Client: A methionine on a helix, surrounded by strands and loops, marks the site on my target, ferrous iron transport protein A from Eubacteriales. The binder is a nanobody.

Target: MLPLSMANAGEKLMVSRIGGSPETKKHLEDLGLVPGTEVRVVSAPGNGNLIIKVKDSTLAVTSKMAEKIFVTL

Starting nanobody: EVQLVESGGGVVQPGGSLRLSCAASGFAIERGVLYWYRQAAGIERELIAAINSFGAIYYVDSVKGRFTISRDNSENTMYLQMNSLRAEDTGLYYCATRIIRGGGDNTVYWGQGTLVTVSS

Consultant: Every structure and outcome we discuss is computed, and none is measured. Each step mutates the template, meaning the best design so far, in its binding loops, CDR1 to CDR3.

Client: Binder Phe54 in CDR2 rests on target Pro45 and Gly46, while Gly104 in CDR3 grazes target Lys12. Would Phe54 to Leu with Gly104 to Ser change predicted binding?

Consultant: Yes, it is predicted to weaken. No reliable pose emerges, so I can't blame either mutation individually.

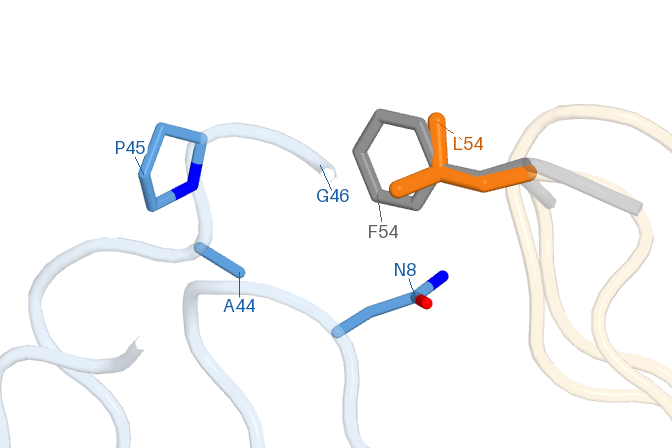
Phe54 to Leu, with the old side chain gray, the new one orange, and target Asn8, Ala44, Pro45 and Gly46 blue. Only one of the repeated predictions is pictured each time, with dashes for its possible hydrogen bonds; the description keeps to bonds found in a majority of the models.

Client: Binder Asn52 in CDR2 touches target Met6 and hydrogen-bonds to its backbone. If I drop Asn52 to Met, do I miss a better predicted binder?

Consultant: No, predicted binding declines sharply, and the pose is uncertain. Methionine cannot replace the amide's hydrogen bond, which probably matters.

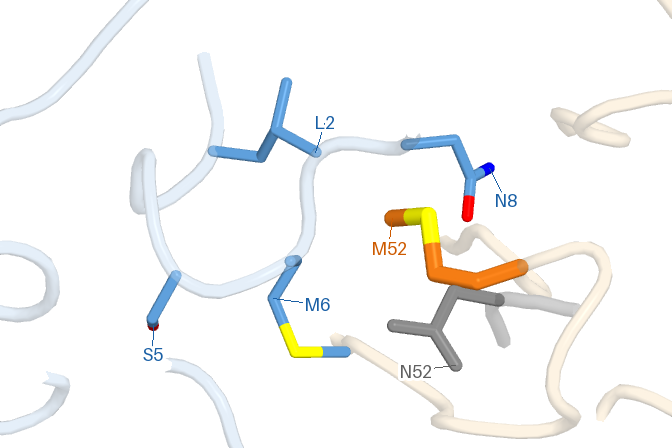
Asn52 to Met, near target Leu2, Ser5, Met6 and Asn8.

Client: Binder Tyr35 in CDR1 lies against target Leu2 and Leu73. Binder Gly32 grazes target Asn8, and binder Ala50 grazes target Leu2 and Met6. Briefly: Gly32 to Asn, Tyr35 to Trp, Ala50 to Leu, and binding?

Consultant: They greatly impair predicted binding, leaving no dependable pose. Three larger side chains may crowd the interface.

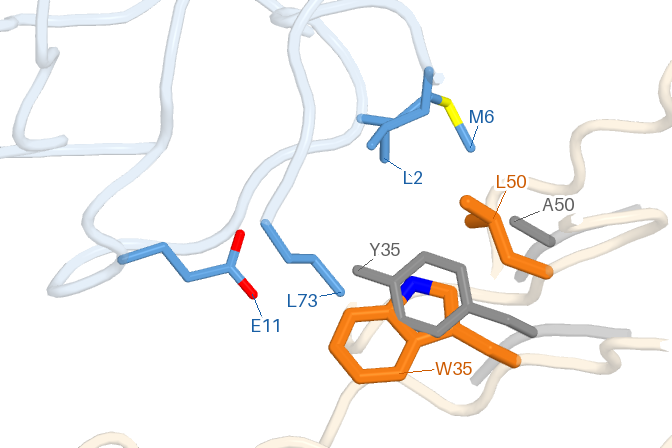
Tyr35 to Trp and Ala50 to Leu, near target Leu2, Met6 and Leu73.

Client: Binder Ser53 in CDR2 hydrogen-bonds to target Asn8. Say whether Ser53 to Thr raises predicted binding.

Consultant: It doesn't; predicted binding falls. Threonine keeps the hydroxyl, so its extra methyl may fit poorly, though there is no trustworthy pose to check.

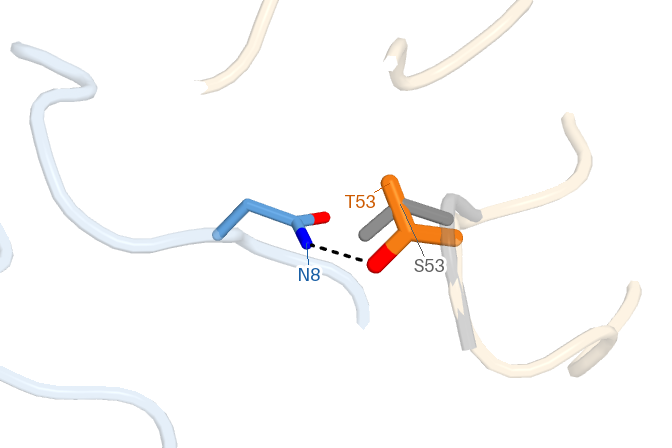
Ser53 to Thr, beside target Asn8.

Client: Binder Tyr35 meets target Leu2 and Leu73, and binder Asn52 holds target Met6. True or false: Tyr35 to Phe with Asn52 to Met is predicted to bind less tightly than the template.

Consultant: True, by a wide predicted margin, with no settled pose. Met52 alone does similar harm, so this says little about Phe35.

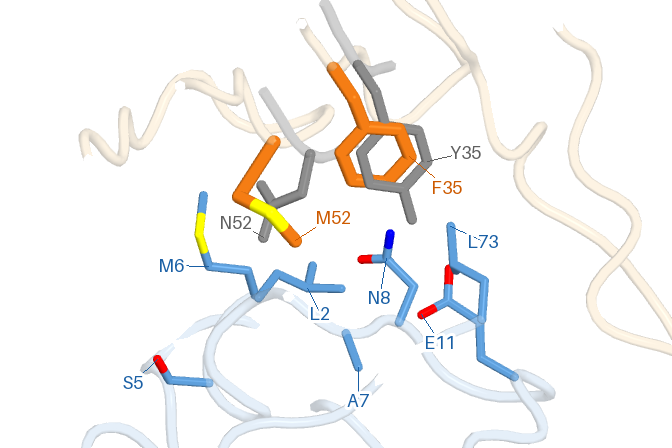
Asn52 to Met and Tyr35 to Phe, near target Leu2, Met6 and Leu73.

Client: Binder Arg98 in CDR3 forms a salt bridge with target Glu11, touches target Leu73 and hydrogen-bonds to the target's Lys12 backbone. Does Arg98 to Leu bind more tightly in the predictions?

Consultant: No, predicted binding is about as tight, so the starting design remains the template. Leucine keeps only a contact with target Glu11, suggesting the salt bridge is dispensable.

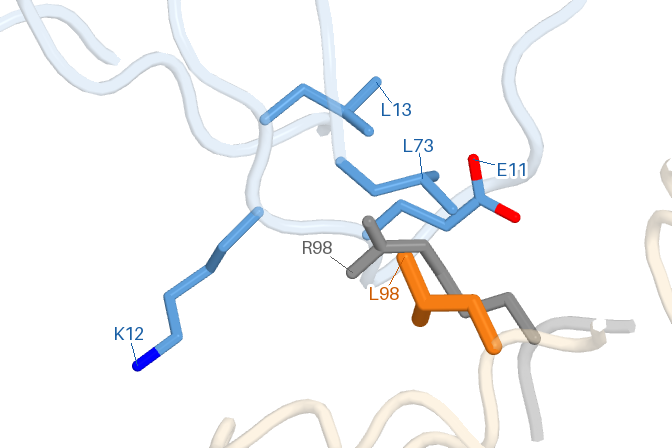
Arg98 to Leu, near target Glu11, Lys12 and Leu73.

Client: Binder Val33 in CDR1 sits against target Asn8. Would Val33 to Ser leave predicted binding any different?

Consultant: Yes, it is predicted to be much stronger, and Ser33 enters the template. Serine hydrogen-bonds to target Asn8, whose polar amide likely prefers a hydroxyl to valine's methyl groups.

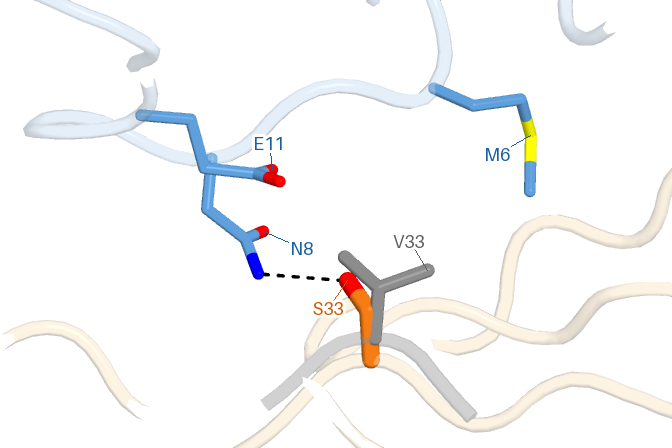
Val33 to Ser, near target Met6, Asn8 and Glu11.

Client: Binder Asn106 in CDR3 touches target Glu11 and Lys12 and hydrogen-bonds to the target backbone at Gly10 and Lys12. Would skipping Asn106 to Thr mean missing a predicted gain?

Consultant: No, predicted binding drops steeply. Threonine only leans on target Glu11, and losing both backbone bonds is the likely cost in this template.

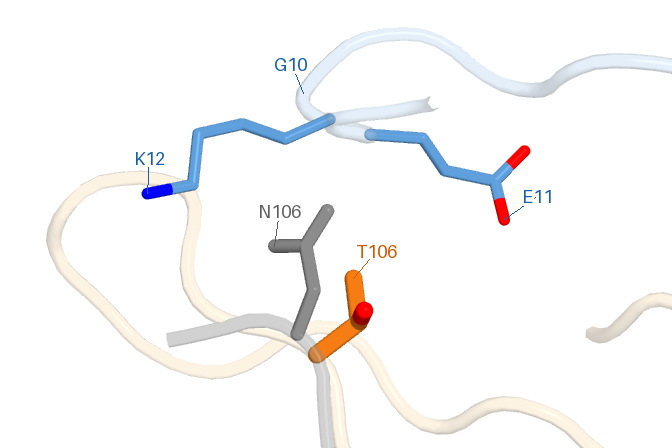
Asn106 to Thr, near target Gly10, Glu11 and Lys12.

Client: In CDR2, Ile57 brushes target Met6, and Tyr58 covers target Pro3 and Met6. Briefly: Ile57 to Thr, Tyr58 to His, and binding?

Consultant: They impair predicted binding. Both positions keep their contacts, so the cause is unclear.

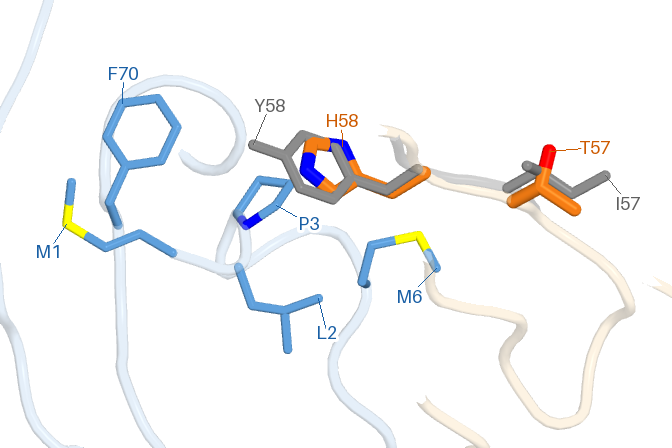
Tyr58 to His and Ile57 to Thr, near target Pro3 and Met6.

Client: Binder Ala56 in CDR2 touches target Met6, and binder Asn106 bonds to target Gly10 and Lys12. Say whether Ala56 to Asn with Asn106 to Thr raises predicted binding.

Consultant: It doesn't; the pair lowers predicted binding. Asn56 hydrogen-bonds to the target's Gly46 backbone, but Thr106 hardly reaches target Glu11 and Lys12. The lost CDR3 bonds may outweigh the gain.

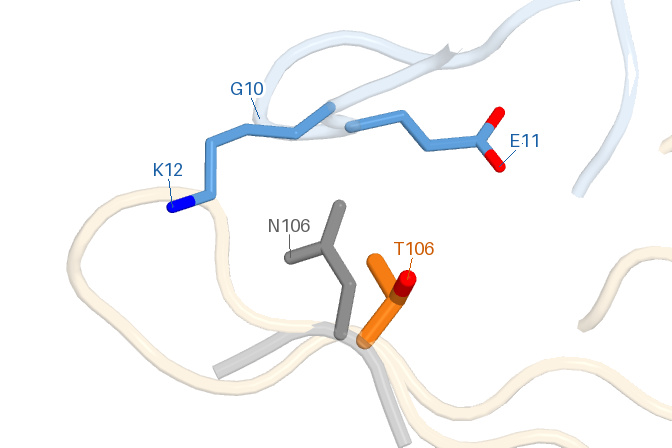
Asn106 to Thr, beside target Gly10, Glu11 and Lys12.

Client: Binder Tyr35 contacts target Leu2 and Leu73, and binder Tyr58 contacts target Pro3 and Met6. True or false: Tyr35 to Phe with Tyr58 to Asn loosens predicted binding.

Consultant: True, it is predicted to be far weaker, with no credible pose. Losing the hydroxyl at 35, the ring at 58, or both could be responsible.

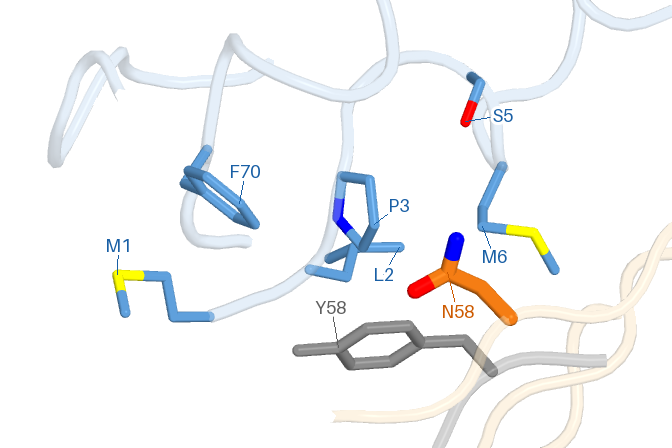
Tyr58 to Asn, near target Met1, Leu2, Pro3 and Met6.

Client: In CDR2, Ile51 skims target Met6, while Tyr58 rests on target Pro3 and Met6. Does Ile51 to Phe with Tyr58 to Trp tighten predicted binding?

Consultant: No, it is predicted to loosen. Trp58 adds target Leu2, but Phe51 makes no stable contact and binder Phe54 loses target Pro45. The added bulk may shift the loop.

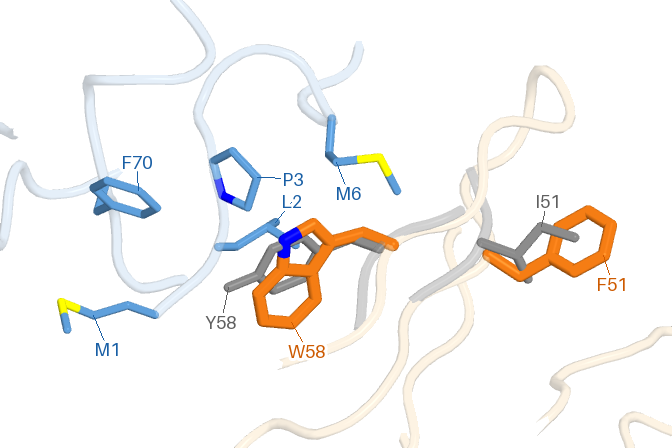
Tyr58 to Trp and Ile51 to Phe, near target Leu2, Pro3 and Met6.

Client: Binder Gly32 grazes target Asn8, binder Tyr58 covers target Pro3 and Met6, and Asp105 in CDR3 has no lasting partner. Would Gly32 to Tyr, Tyr58 to His and Asp105 to Glu together alter predicted binding?

Consultant: Yes, it is predicted to be much weaker. The mutated positions' contacts are unchanged, but binder Ser33 and Tyr35 gain hydrogen bonds. Meanwhile binder Asn52 and Ser53 lose their bonds to target Met6 and Asn8, and Tyr35 leaves target Leu73. That looks like a poor exchange.

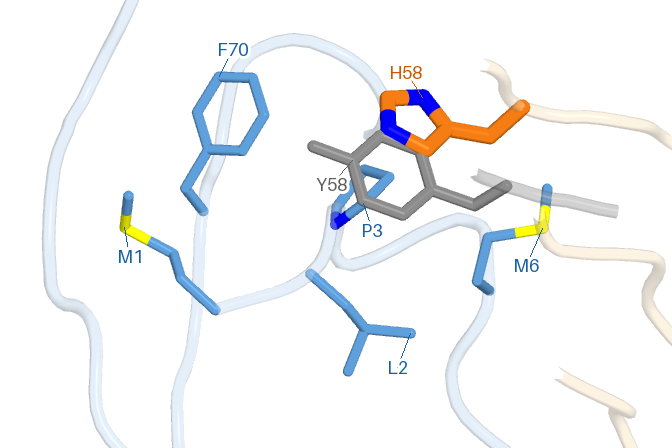
Tyr58 to His, near target Met1, Pro3 and Met6.

Client: Binder Ala56 touches target Met6, and binder Arg98 engages target Glu11, Lys12 and Leu73. If I drop Ala56 to Asn with Arg98 to Leu, do I miss a better predicted binder?

Consultant: Yes, keep it; predicted binding improves, and both join the template. Asn56 retains target Met6 and bonds to the target's Gly46 backbone, while Leu98 touches target Glu11. Binder Ser33 gains a bond to that glutamate, framework Tyr37 reaches target Leu73, and binder Asp105 forms a salt bridge with target Lys12. These gains probably outweigh binder Asn106 losing target Gly10 and Glu11.

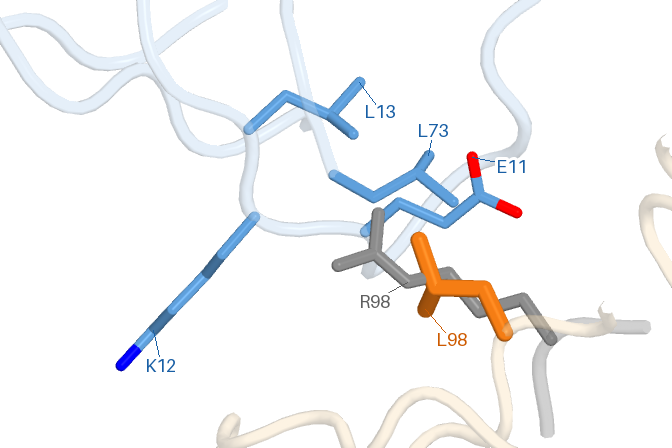
Arg98 to Leu, beside target Glu11, Lys12 and Leu73.

Client: Binder Tyr58 still lies on target Pro3 and Met6. Briefly: Tyr58 to His alone, and binding?

Consultant: Essentially no predicted effect, so tyrosine stays. Histidine keeps both contacts and bonds to the target's Met1 backbone, perhaps offsetting its smaller ring.

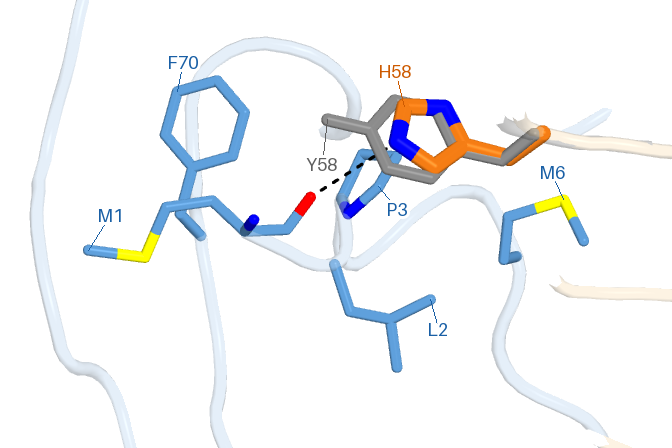
Tyr58 to His, beside target Met1, Pro3 and Met6.

Client: Binder Tyr35 sits against target Leu2 and Leu73. Say whether Tyr35 to Trp alone raises predicted binding.

Consultant: It doesn't; predicted binding falls sharply. Tryptophan touches both leucines, and binder Tyr58 and Asn106 even gain contacts, so the contacts don't explain the loss.

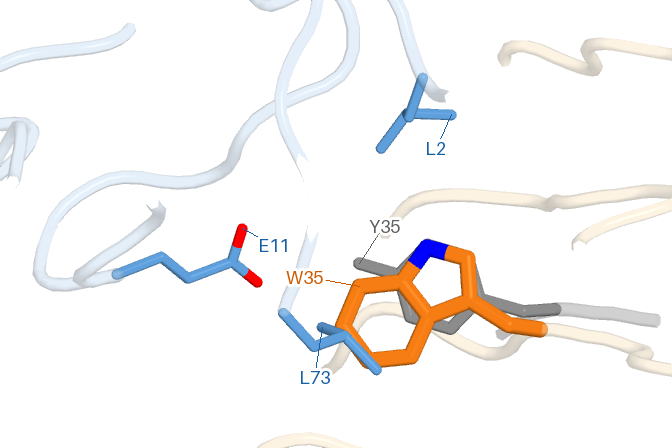
Tyr35 to Trp, near target Leu2, Glu11 and Leu73.

Client: Binder Gly32 grazes target Asn8, binder Phe54 rests on target Pro45 and Gly46, and binder Asn106 touches target Lys12 and bonds to its backbone. True or false: Gly32 to Tyr, Phe54 to His and Asn106 to Thr together loosen predicted binding.

Consultant: False; predicted binding tightens, and all three enter the template. Tyr32 still only grazes target Asn8. His54 keeps the old ring's contacts and bonds to the target's Ala44 backbone. Thr106 touches target Glu11 and, unlike before, preserves the bond to target Lys12. Binder Ser53 and Tyr58 add bonds to target Asn8 and Met1, respectively. The extra hydrogen bonding may explain the gain, but no single mutation earns the credit.

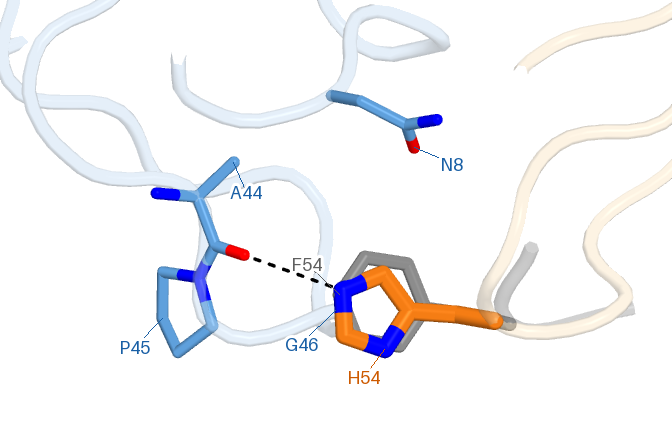
Phe54 to His, near target Ala44, Pro45 and Gly46.

Client: Binder Ser33 bonds to target Asn8 and Glu11, and binder Thr106 meets target Glu11 and Lys12. Does Ser33 to Thr with Thr106 to Asn tighten predicted binding?

Consultant: No, it is predicted to be far looser. Thr33 keeps both bonds and Asn106 adds one to target Gly10. However, binder Tyr35 loses target Leu2, binder Asn56 loses target Met6, and binder Ser53 loses its backbone bond to target Asn8. The extra methyl at 33 might displace its neighbours, but its effect isn't isolated.

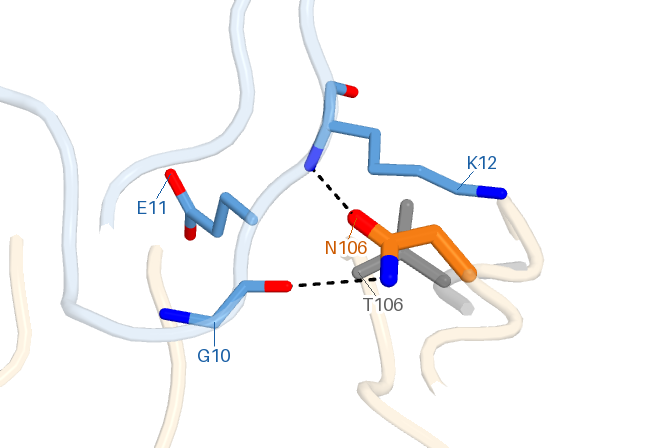
Thr106 to Asn, near target Gly10, Glu11 and Lys12.

Client: Arg31 in CDR1 brushes target Asn8, and Ala50 in CDR2 skims target Leu2 and Met6. Would Arg31 to Gln with Ala50 to Ile change predicted binding?

Consultant: Yes, it is predicted to weaken. Gln31 stays peripheral and Ile50 presses against target Leu2 and Met6, but binder Tyr58 loses its bond to target Met1. Bulk at 50 may disturb the fit.

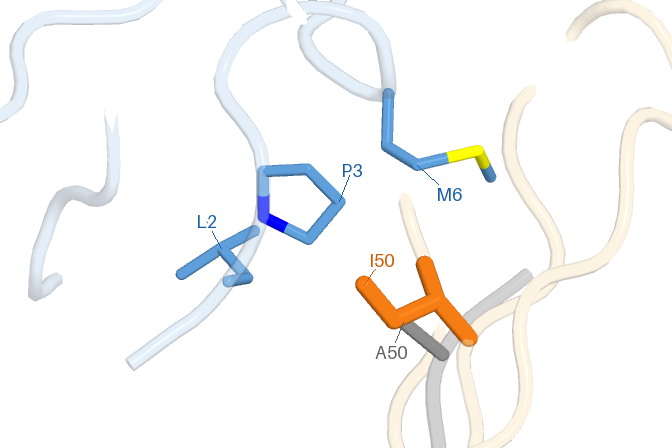
Ala50 to Ile, near target Leu2, Pro3 and Met6.

Client: Which design is best overall?

Consultant: The one carrying Gly32 to Tyr, Val33 to Ser, Phe54 to His, Ala56 to Asn, Arg98 to Leu and Asn106 to Thr. It is predicted to bind far better than the start, with a confidently modelled interface.

Final nanobody: EVQLVESGGGVVQPGGSLRLSCAASGFAIERYSLYWYRQAAGIERELIAAINSHGNIYYVDSVKGRFTISRDNSENTMYLQMNSLRAEDTGLYYCATLIIRGGGDTTVYWGQGTLVTVSS

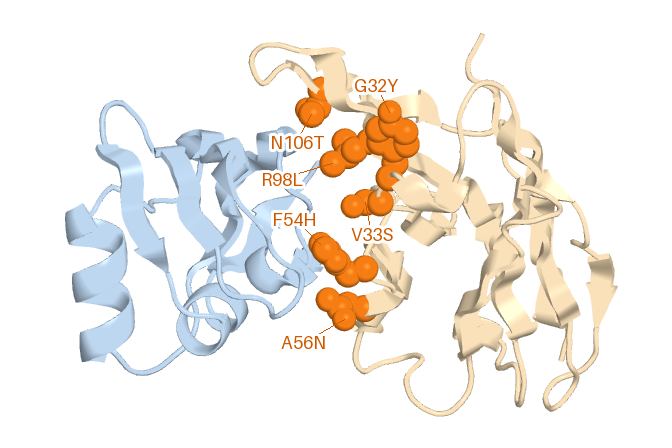
The whole final complex, with the target pale blue, the binder pale orange and side chains that differ from the start as orange spheres.

Client: So what does this target want from a binder?

Consultant: The predictions favor small hydroxyl side chains around target Asn8: binder Ser33, the clearest single gain, and Ser53. Along the hydrophobic patch of target Leu2, Pro3, Met6 and Leu73, they favor binder Tyr35 and a tyrosine or histidine ring at 58, with Asn52 bonding to the target's Met6 backbone. Binder Tyr37, Leu47, Ile100 and Val108 add packing but are untested.

At the target's Ala44 to Gly46 loop, they favor designs with side chains that bond to the backbone, binder His54 and Asn56, though each arrives with other mutations. Binder position 106 seems to need its bond to the target's Lys12 backbone, which threonine supplies only in some surroundings, while 98 needs no positive charge.

They disfavor binder Trp35, Met52 and Thr53 and, less certainly, bulk at 50 or threonine at 33. More contacts alone do not ensure better predicted binding, especially when those around target Met6 and Asn8 are disturbed.